A methionine on a strand of the target, the iron-sulfur cluster carrier protein, sits where the first and third helices of a 73-residue minibinder meet its surface. All structures and binding outcomes here are predicted, not measured.

Target: MSDTSCTHDCNSCGESCTSRQEGPKSFLEPLNPASTVKKVIGIVSGKGGVGKSLVTTMMAVRMNAKGYKTAILDADITGPSIPKAFGITDSGVGMTPNGLMIPATTSTGIEVMSANLVLDNETDPVIWRGPVIAGAVKQFWQEALWENVDYMFVDMPPGTGDVPLTVFQSLPVDGILIVTSPQELVSMIVAKAVNMAKKMNIPILGLVENMSYLNCPGCGTKIHVFGESHIDEVAGIHDLPILARIPIDPNIAAAVDSGTVEYLESPWLDEAVLAAEKA

Starting binder: MSRGERRRVFAEMSGHIRRKIEGFPPENKEAKELMRQLNRARSIADLQALFRKVFKERVLDLAREYERRMRRQ

Computed backbone of the complex, before any changes:
């Protein structure tokens, strides 16, 4: 019997017997008619400070280099500035004649929208909090011109509380990458992110460990500066692949600081890029 | 851009911004001032600058609405 085991019973109840198979989720925010975004990949962490924005940035750089039209929606105002990593200075967001925000564009054509480009935290009397971030993300999704985007990478707010959930409910996320580091309580952090993704019925592509090791300059031996990671054990428990182990590398920091990440080589991300492409 | 095209774009942009301002709730204290700035705008650059202000106020308004809903629970 097909997946409509309700074929005998379901014929009498119309579309679905026990669970409604509805069209697009009622919580999804529609794109404006001038925009197209084919795939949305969320970049998630259990807490801040693990390098989520670097992963978001480099995933976009790599996907763009493969010839895909790529975009970044930066929903994590508390993290490092993604526009700065691309060398984008403050210029204010423009408007099309028909009322859409124009994302910033990197030197290689990646479209970037970040709260830092639009909201001036120095003049805002409201503390930059989750509700403000969620509101901005909703408006970036609905009211920006996303010109034929193949892949959008979303730098999610950190954690698994109400703000990330609100963002997940507002965007048609097709998959997520969970970013960790050796310094955190990886088992608890990953479990919380997995539970959140399962509640939202969003596929988890796999894990990315940042600051995983340092290559010895003299011999190339990997040095686990922050001690042995439990990521292999945690990945096994959740049946998730480890898609990247990102080294501690001064060249990464230098590229971010100088706004030249588009020229940074990132072979350590190869598997994550392939996984996002197949999503 | 021709002079005629510029006039059409200005009118189109102005209409969209007006509609966004009119969408603010009556208690929003900034909406009246934003409308005055729209009525004083003379150039596409003026509208670009005003658009950013309107967007910022819309985000703040949504944040206030979200916080009010959380308190009612």
């Amino acid at each position: 019997m097909s997946d409509t085991s309700c074929t005998h019973d379901c014929n009498s109840c119309g579309e679905s017997c026990t669970s409604r198979q509805e069209g697009p989720k009622s919580f999804l925010e529609p794109l404006n008619p001038a925009s197209t975004v084919k795939k949305v990949i969320g970049i998630v962490s259990g807490k801040g400070g693990v390098g989520k924005s670097l992963v978001t940035t480099m995933m976009a750089v790599r996907m763009n280099a493969k010839g895909y039209k790529t975009a970044i929606l930066d929903a994590d105002i508390t993290g490092p500035s993604i526009p700065k990593a691309f060398g984008i200075t403050d210029s204010g967001v423009g408007m099309t004649p028909n009322g859409l925000m124009i994302p910033a564009t990197t030197s290689t054509g990646i479209e970037v929208m970040s709260a830092n480009l639009v909201l001036d935290n120095e003049t805002d009397p409201v503390i930059w909090r989750g509700p403000v971030i969620a509101g901005a993300v909703k408006q970036f999704w609905q009211e920006a011109l996303w010109e034929n985007v193949d892949y959008m990478f979303v730098d999610m707010p950190p954690g698994t509380g109400d703000v990330p959930l609100t963002v997940f409910q507002s965007l048609p996320v097709d998959g997520i990458l969970i970013v960790t580091s050796p310094q955190e309580l990886v088992s608890m952090i990953v479990a919380k992110a997995v539970n959140m993704a399962k509640k939202m019925n969003i596929p988890i592509l796999g894990l990315v460990e940042n600051m995983s090791y340092l290559n010895c300059p003299g011999c190339g031996t990997k040095i686990h500066v922050f001690g042995e990671s439990h990521i292999d054990e945690v990945a096994g428990i959740h049946d998730l692949p480890i898609l990247a182990r990102i080294p501690i590398d001064p060249n990464i920091a230098a590229a971010v600081d100088s706004g030249t990440v588009e020229y940074l080589e990132s072979p350590w991300l190869d598997e994550a890029v392939l996984a996002a492409e197949k999503a | 851009m021709s002079r005629g095209e510029r006039r059409r774009v200005f009118a189109e942009m102005s209409g969209h911004i007006r509609r966004k301002i009119e969408g603010f709730p009556p208690e929003n204290k900034e909406a009246k001032e934003l409308m005055r700035q729209l009525n004083r705008a003379r150039s596409i650059a003026d509208l670009q600058a005003l658009f950013r202000k309107v967007f910022k106020e819309r985000v703040l308004d949504l944040a206030r609405e979200y916080e009010r809903r959380m308190r009612r629970q």

That methionine is Met95, and every residue numbered above 73 belongs to the target. Each step edits the template, the best binder so far.

Problem: What do p.Ile17Phe in helix 1 and p.Arg58Tyr in helix 3 do together?

Solution: They are predicted to be harmful, so the template stays. Ile17 rests against target Met95 and Arg58 grazes Gln139, but the variant has no reliable pose. The rings may fit poorly, though neither can be singled out.

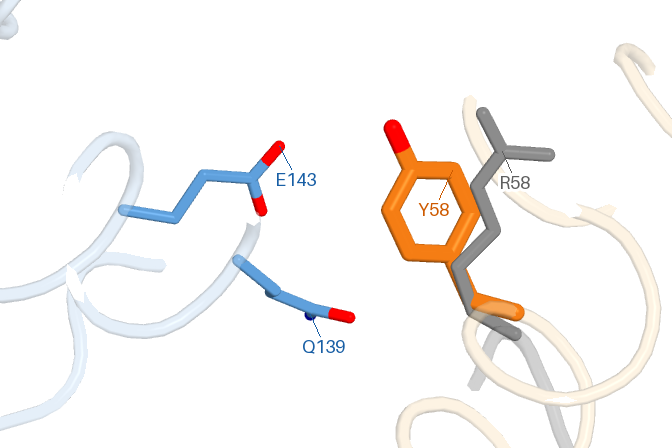
The p.Arg58Tyr edit near Gln139 and Glu143, with the old side chain gray, the new one orange and target residues blue. Dashes in these pictures mark polar contacts in a single prediction; the text goes by what most predictions agree on, which may be fewer bonds.

Problem: How does the binder fare with p.Arg58Lys and p.Glu67Pro in helix 3?

Solution: The pair is predicted to be harmless but no better, and is not kept. Lys58 lies closer against target Gln139 and binder Tyr66 gains contacts, perhaps offsetting the lost salt bridge between Glu67 and target Arg129.

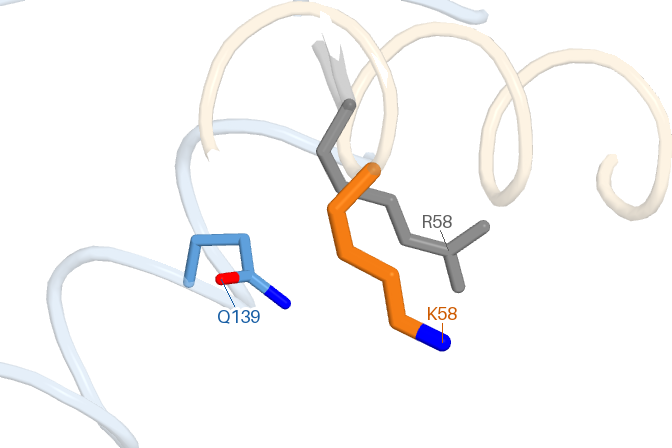
The p.Arg58Lys edit beside target Gln139.

Problem: What follows from p.Leu62Met and p.Ala63Pro in helix 3?

Solution: This variant is predicted to bind more tightly and becomes the template. Met62 keeps leucine's contact with target Gln139 and adds Ala136, while position 63 trades Pro131 for Val126 and retains Val132. Binder Lys20 exchanges its Glu143 salt bridge for a hydrogen bond to the Gly99 backbone. A better nonpolar fit may explain the gain, which belongs to the pair.

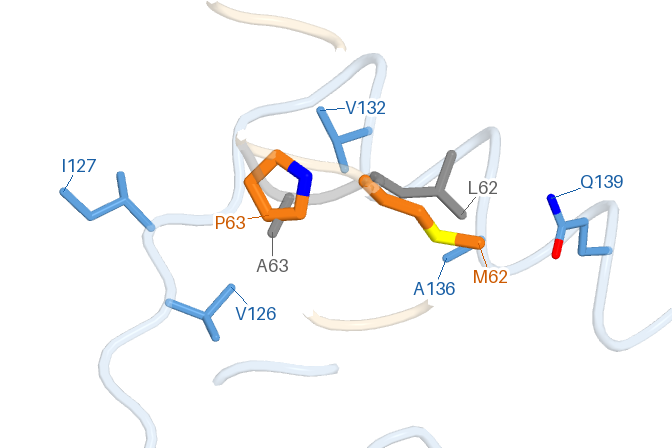
The p.Leu62Met and p.Ala63Pro edits near target Val126, Val132 and Ala136, with the old binder laid onto the new pose.

Problem: Does p.Glu67Trp, late in helix 3, change anything?

Solution: It is predicted to destabilize the complex greatly and is dropped. Glu67 has no steady target contact in this template, and the variant cannot be placed reliably, so contacts do not explain the loss.

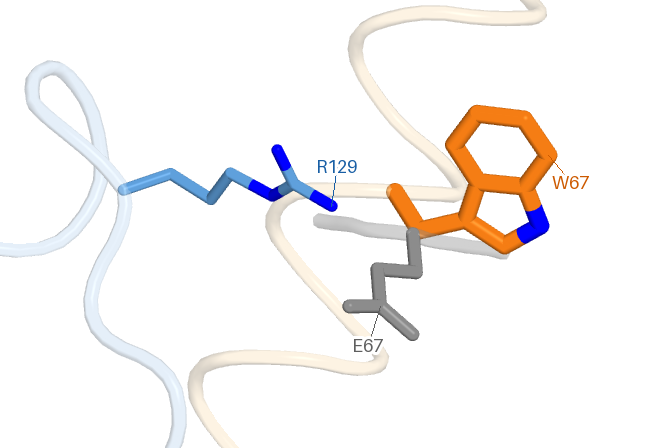
The p.Glu67Trp edit near target Arg129, with the variant laid onto the earlier pose.

Problem: What happens when p.Arg52Gly removes a helix 3 side chain?

Solution: The edit is predicted to be harmless, without benefit, and the template stands. Arg52 hydrogen-bonds to the backbone of target Val93, which glycine only brushes. Arginine may contribute little, or new packing by binder Val59 and Pro63 may compensate.

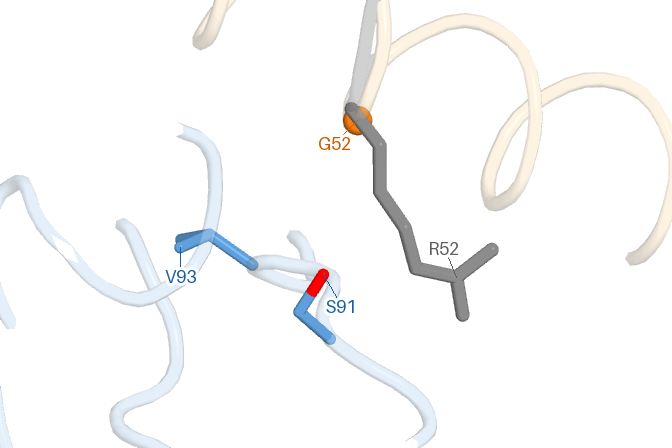
The p.Arg52Gly edit beside target Ser91 and Val93.

Problem: What about p.Arg52Thr at the same position?

Solution: It is predicted to be helpful and is carried forward. Threonine keeps the hydrogen bond to target Val93 and adds packing against Gly92, suggesting that a short polar side chain suits this loop. Elsewhere, binder Glu67 regains its Arg129 salt bridge and Lys20 loses its bond to Gly99.

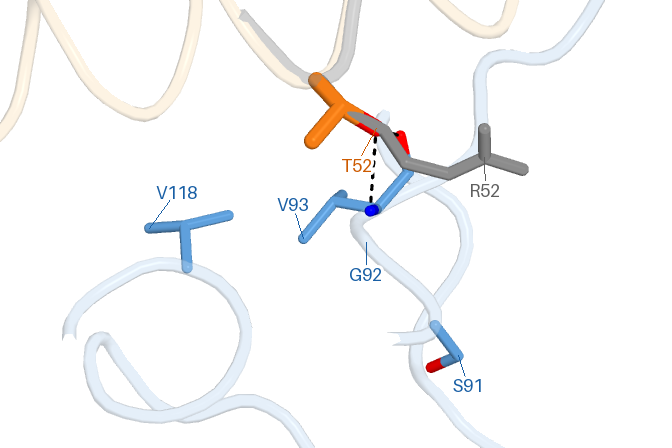
The p.Arg52Thr edit beside target Gly92 and Val93.

Problem: How do p.Glu12Met in helix 1 and p.Phe55Leu in helix 3 compare with the template?

Solution: They are predicted to leave binding about the same and are not adopted. Met12 touches target Pro97 as glutamate does. Leu55 keeps Val93, Met101 and Val118 but loses Phe140, so a smaller hydrophobic residue seems adequate in this pairing.

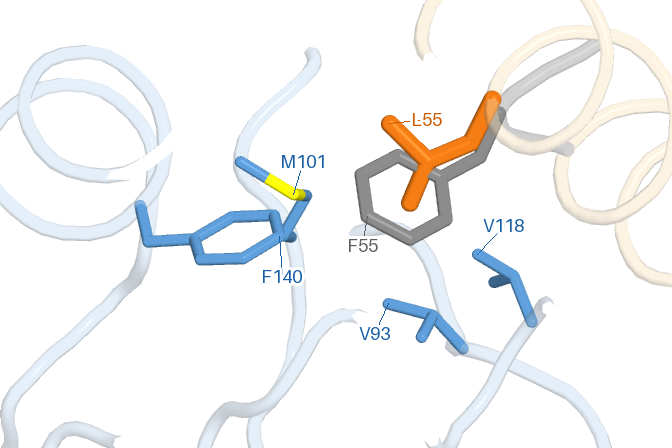
The p.Phe55Leu edit among target Val93, Met101, Val118 and Phe140.

Problem: What is the effect of p.Leu60Phe in helix 3?

Solution: The variant is predicted to bind far more weakly and is set aside. Leu60 lies against target Leu119, whereas phenylalanine yields no dependable pose. The rigid ring may not fit the space that leucine occupies.

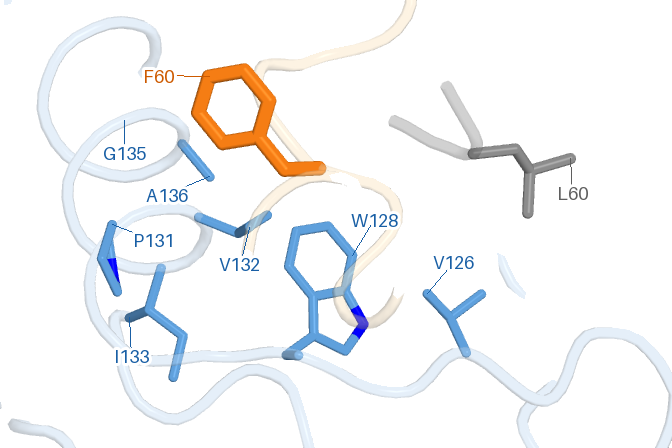
The p.Leu60Phe edit with target Val126, Trp128 and Val132, the variant laid onto the earlier pose.

Problem: And the opposite exchange, p.Phe51Leu, earlier in that helix?

Solution: It is predicted to be very harmful, so Phe51 stays. The ring covers target Val93, Gly94, Met95 and Met101, and with leucine no convincing complex forms. This largely strand-built surface probably needs a broad, flat partner.

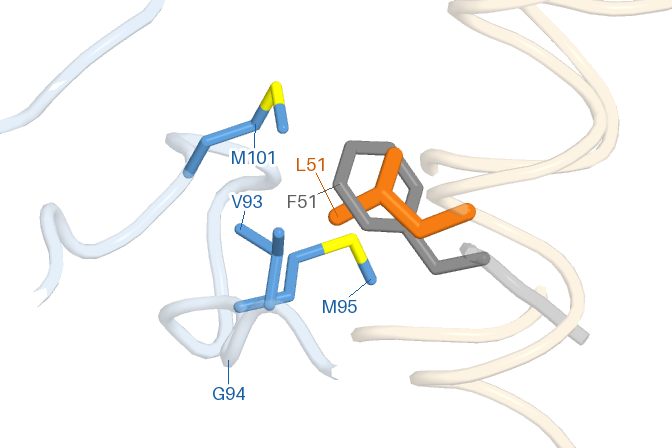
The p.Phe51Leu edit against target Val93, Gly94, Met95 and Met101.

Problem: What comes of combining p.Lys20His in helix 1 with p.Phe55Tyr?

Solution: The combination is predicted to destabilize the complex severely and is discarded. In the template, Lys20 skims target Gly99 and Glu143, and Phe55 sits among nonpolar residues. The variant has no trustworthy pose. Burying tyrosine's hydroxyl could be costly, but histidine may share the blame.

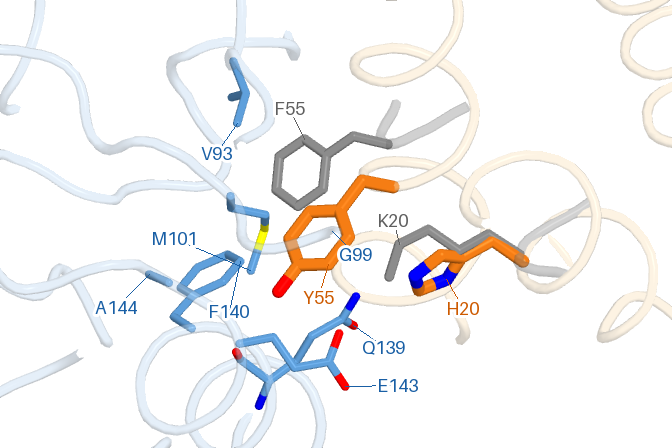
The p.Lys20His and p.Phe55Tyr edits near target Met101, Phe140 and Glu143, with the variant laid onto the earlier pose.

Problem: Where do p.Lys20Arg and p.Arg58Met lead?

Solution: They are predicted to stabilize the complex and enter the template. Arg20 turns lysine's glancing contacts into a hydrogen bond to the target Gly99 backbone and a salt bridge with Glu143. Met58, like the arginine before it, only grazes the target. Arginine's branched tip plausibly helps at position 20 by serving both partners, though this step isolates neither edit.

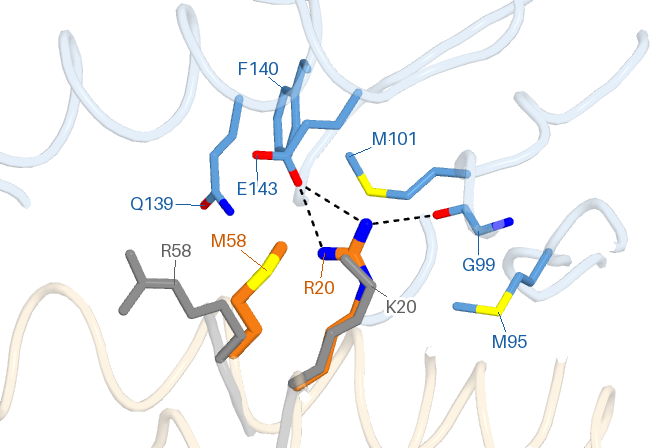
The p.Lys20Arg and p.Arg58Met edits near target Gly99, Met101, Gln139 and Glu143.

Problem: How does the binder respond to p.Phe55Ala and p.Val59Thr in helix 3?

Solution: It is predicted to bind much more weakly, and the template is unchanged. Phe55 reaches target Val93, Met101, Met113, Val118 and Phe140, while alanine scarcely meets Val118. Thr59 retains Leu119 and Trp128 but loses Ala115. An emptied hydrophobic pocket is a likely cause, with threonine's polarity possibly contributing.

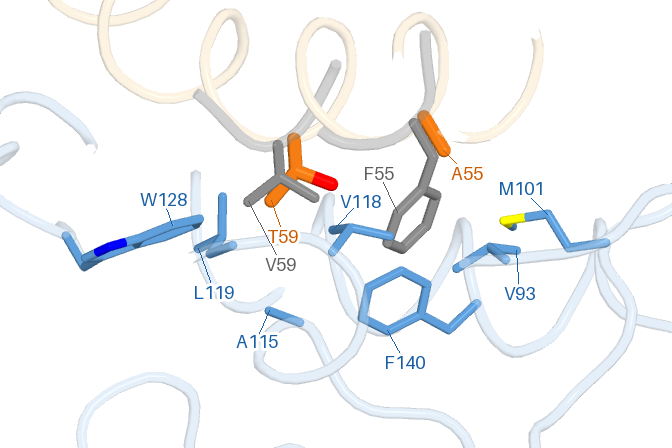
The p.Phe55Ala and p.Val59Thr edits among target Val118, Leu119, Trp128 and Phe140.

Problem: What results from p.Met13Phe in helix 1 with p.Pro63Glu?

Solution: The pair is predicted to be strongly harmful and is left behind. Phe13 keeps target Pro97 and adds Met95. Glu63 gains a salt bridge and backbone hydrogen bond with Arg129, but gives up proline's packing against Val126, Trp128 and Val132. Binder His16, Ile17 and Leu60 also lose contacts. The polar gains may not repay the lost packing.

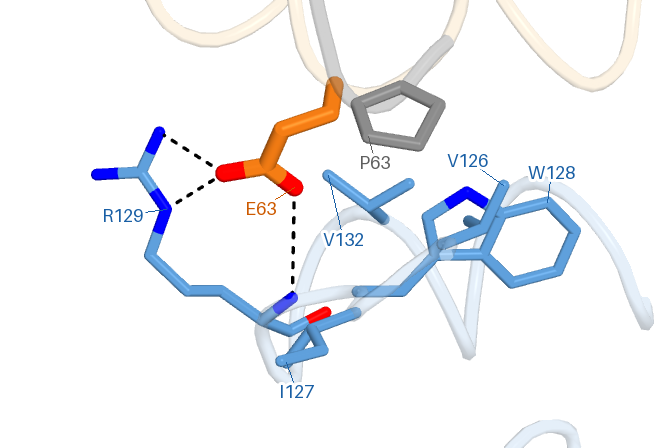
The p.Pro63Glu edit near target Val126, Trp128, Arg129 and Val132.

Problem: What do p.Val59Trp and p.Pro63His bring to helix 3?

Solution: They are predicted to destabilize the complex sharply and are not retained. Trp59 loses valine's contact with target Leu119 but adds Val118, Ala136, Phe140 and a hydrogen bond to Gln139. His63 leaves proline's partners for Ile127 and Arg129, and binder Phe51 and Phe55 both lose Val93. The added bulk may shift the helix, although the cause remains uncertain.

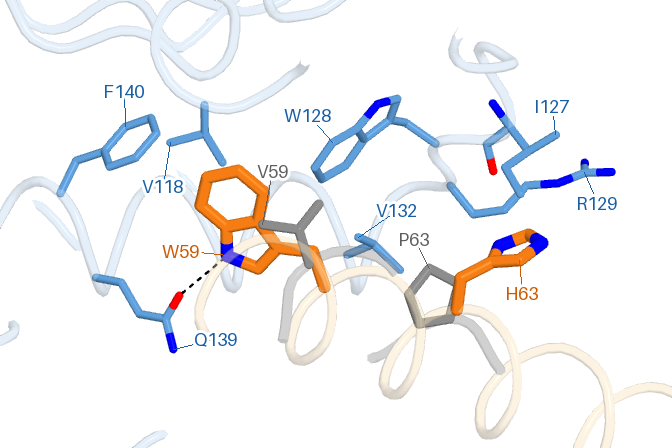
The p.Val59Trp and p.Pro63His edits near target Trp128, Arg129 and Gln139, with the old binder laid onto the new pose.

The best design carries p.Lys20Arg, p.Arg52Thr, p.Arg58Met, p.Leu62Met and p.Ala63Pro, and is predicted to bind far more tightly than the start, with a confidently modelled interface.

Best binder: MSRGERRRVFAEMSGHIRRRIEGFPPENKEAKELMRQLNRARSIADLQALFTKVFKEMVLDMPREYERRMRRQ

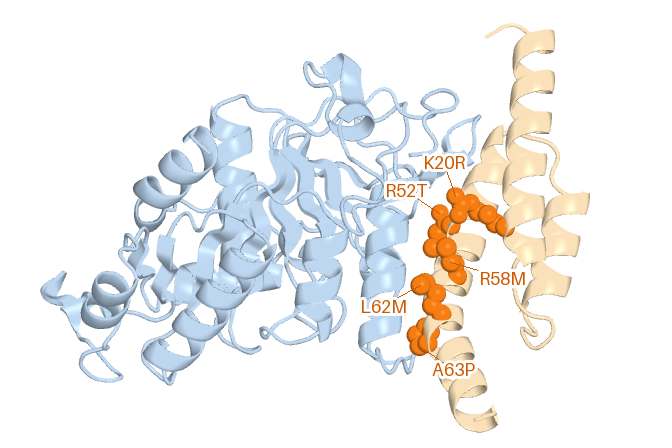
The final complex, with the target pale blue, the binder pale orange and side chains that differ from the start as orange spheres.

For this target, the predictions favor a hydrophobic face on binder helix 3: phenylalanine at 51 over target Met95, phenylalanine or perhaps leucine at 55, valine at 59, leucine at 60, and Met62 with Pro63 beside target Ala136 and Trp128. Around that face they favor polar links, from Thr52 to the target Val93 backbone and from Arg20, tested together with Met58, to target Gly99 and Glu143.

They disfavor leucine at 51, phenylalanine at 60 and tryptophan at 67. Less certainly, because the edits come in pairs, they also disfavor alanine or tyrosine at 55, threonine or tryptophan at 59, and polar replacements for Pro63.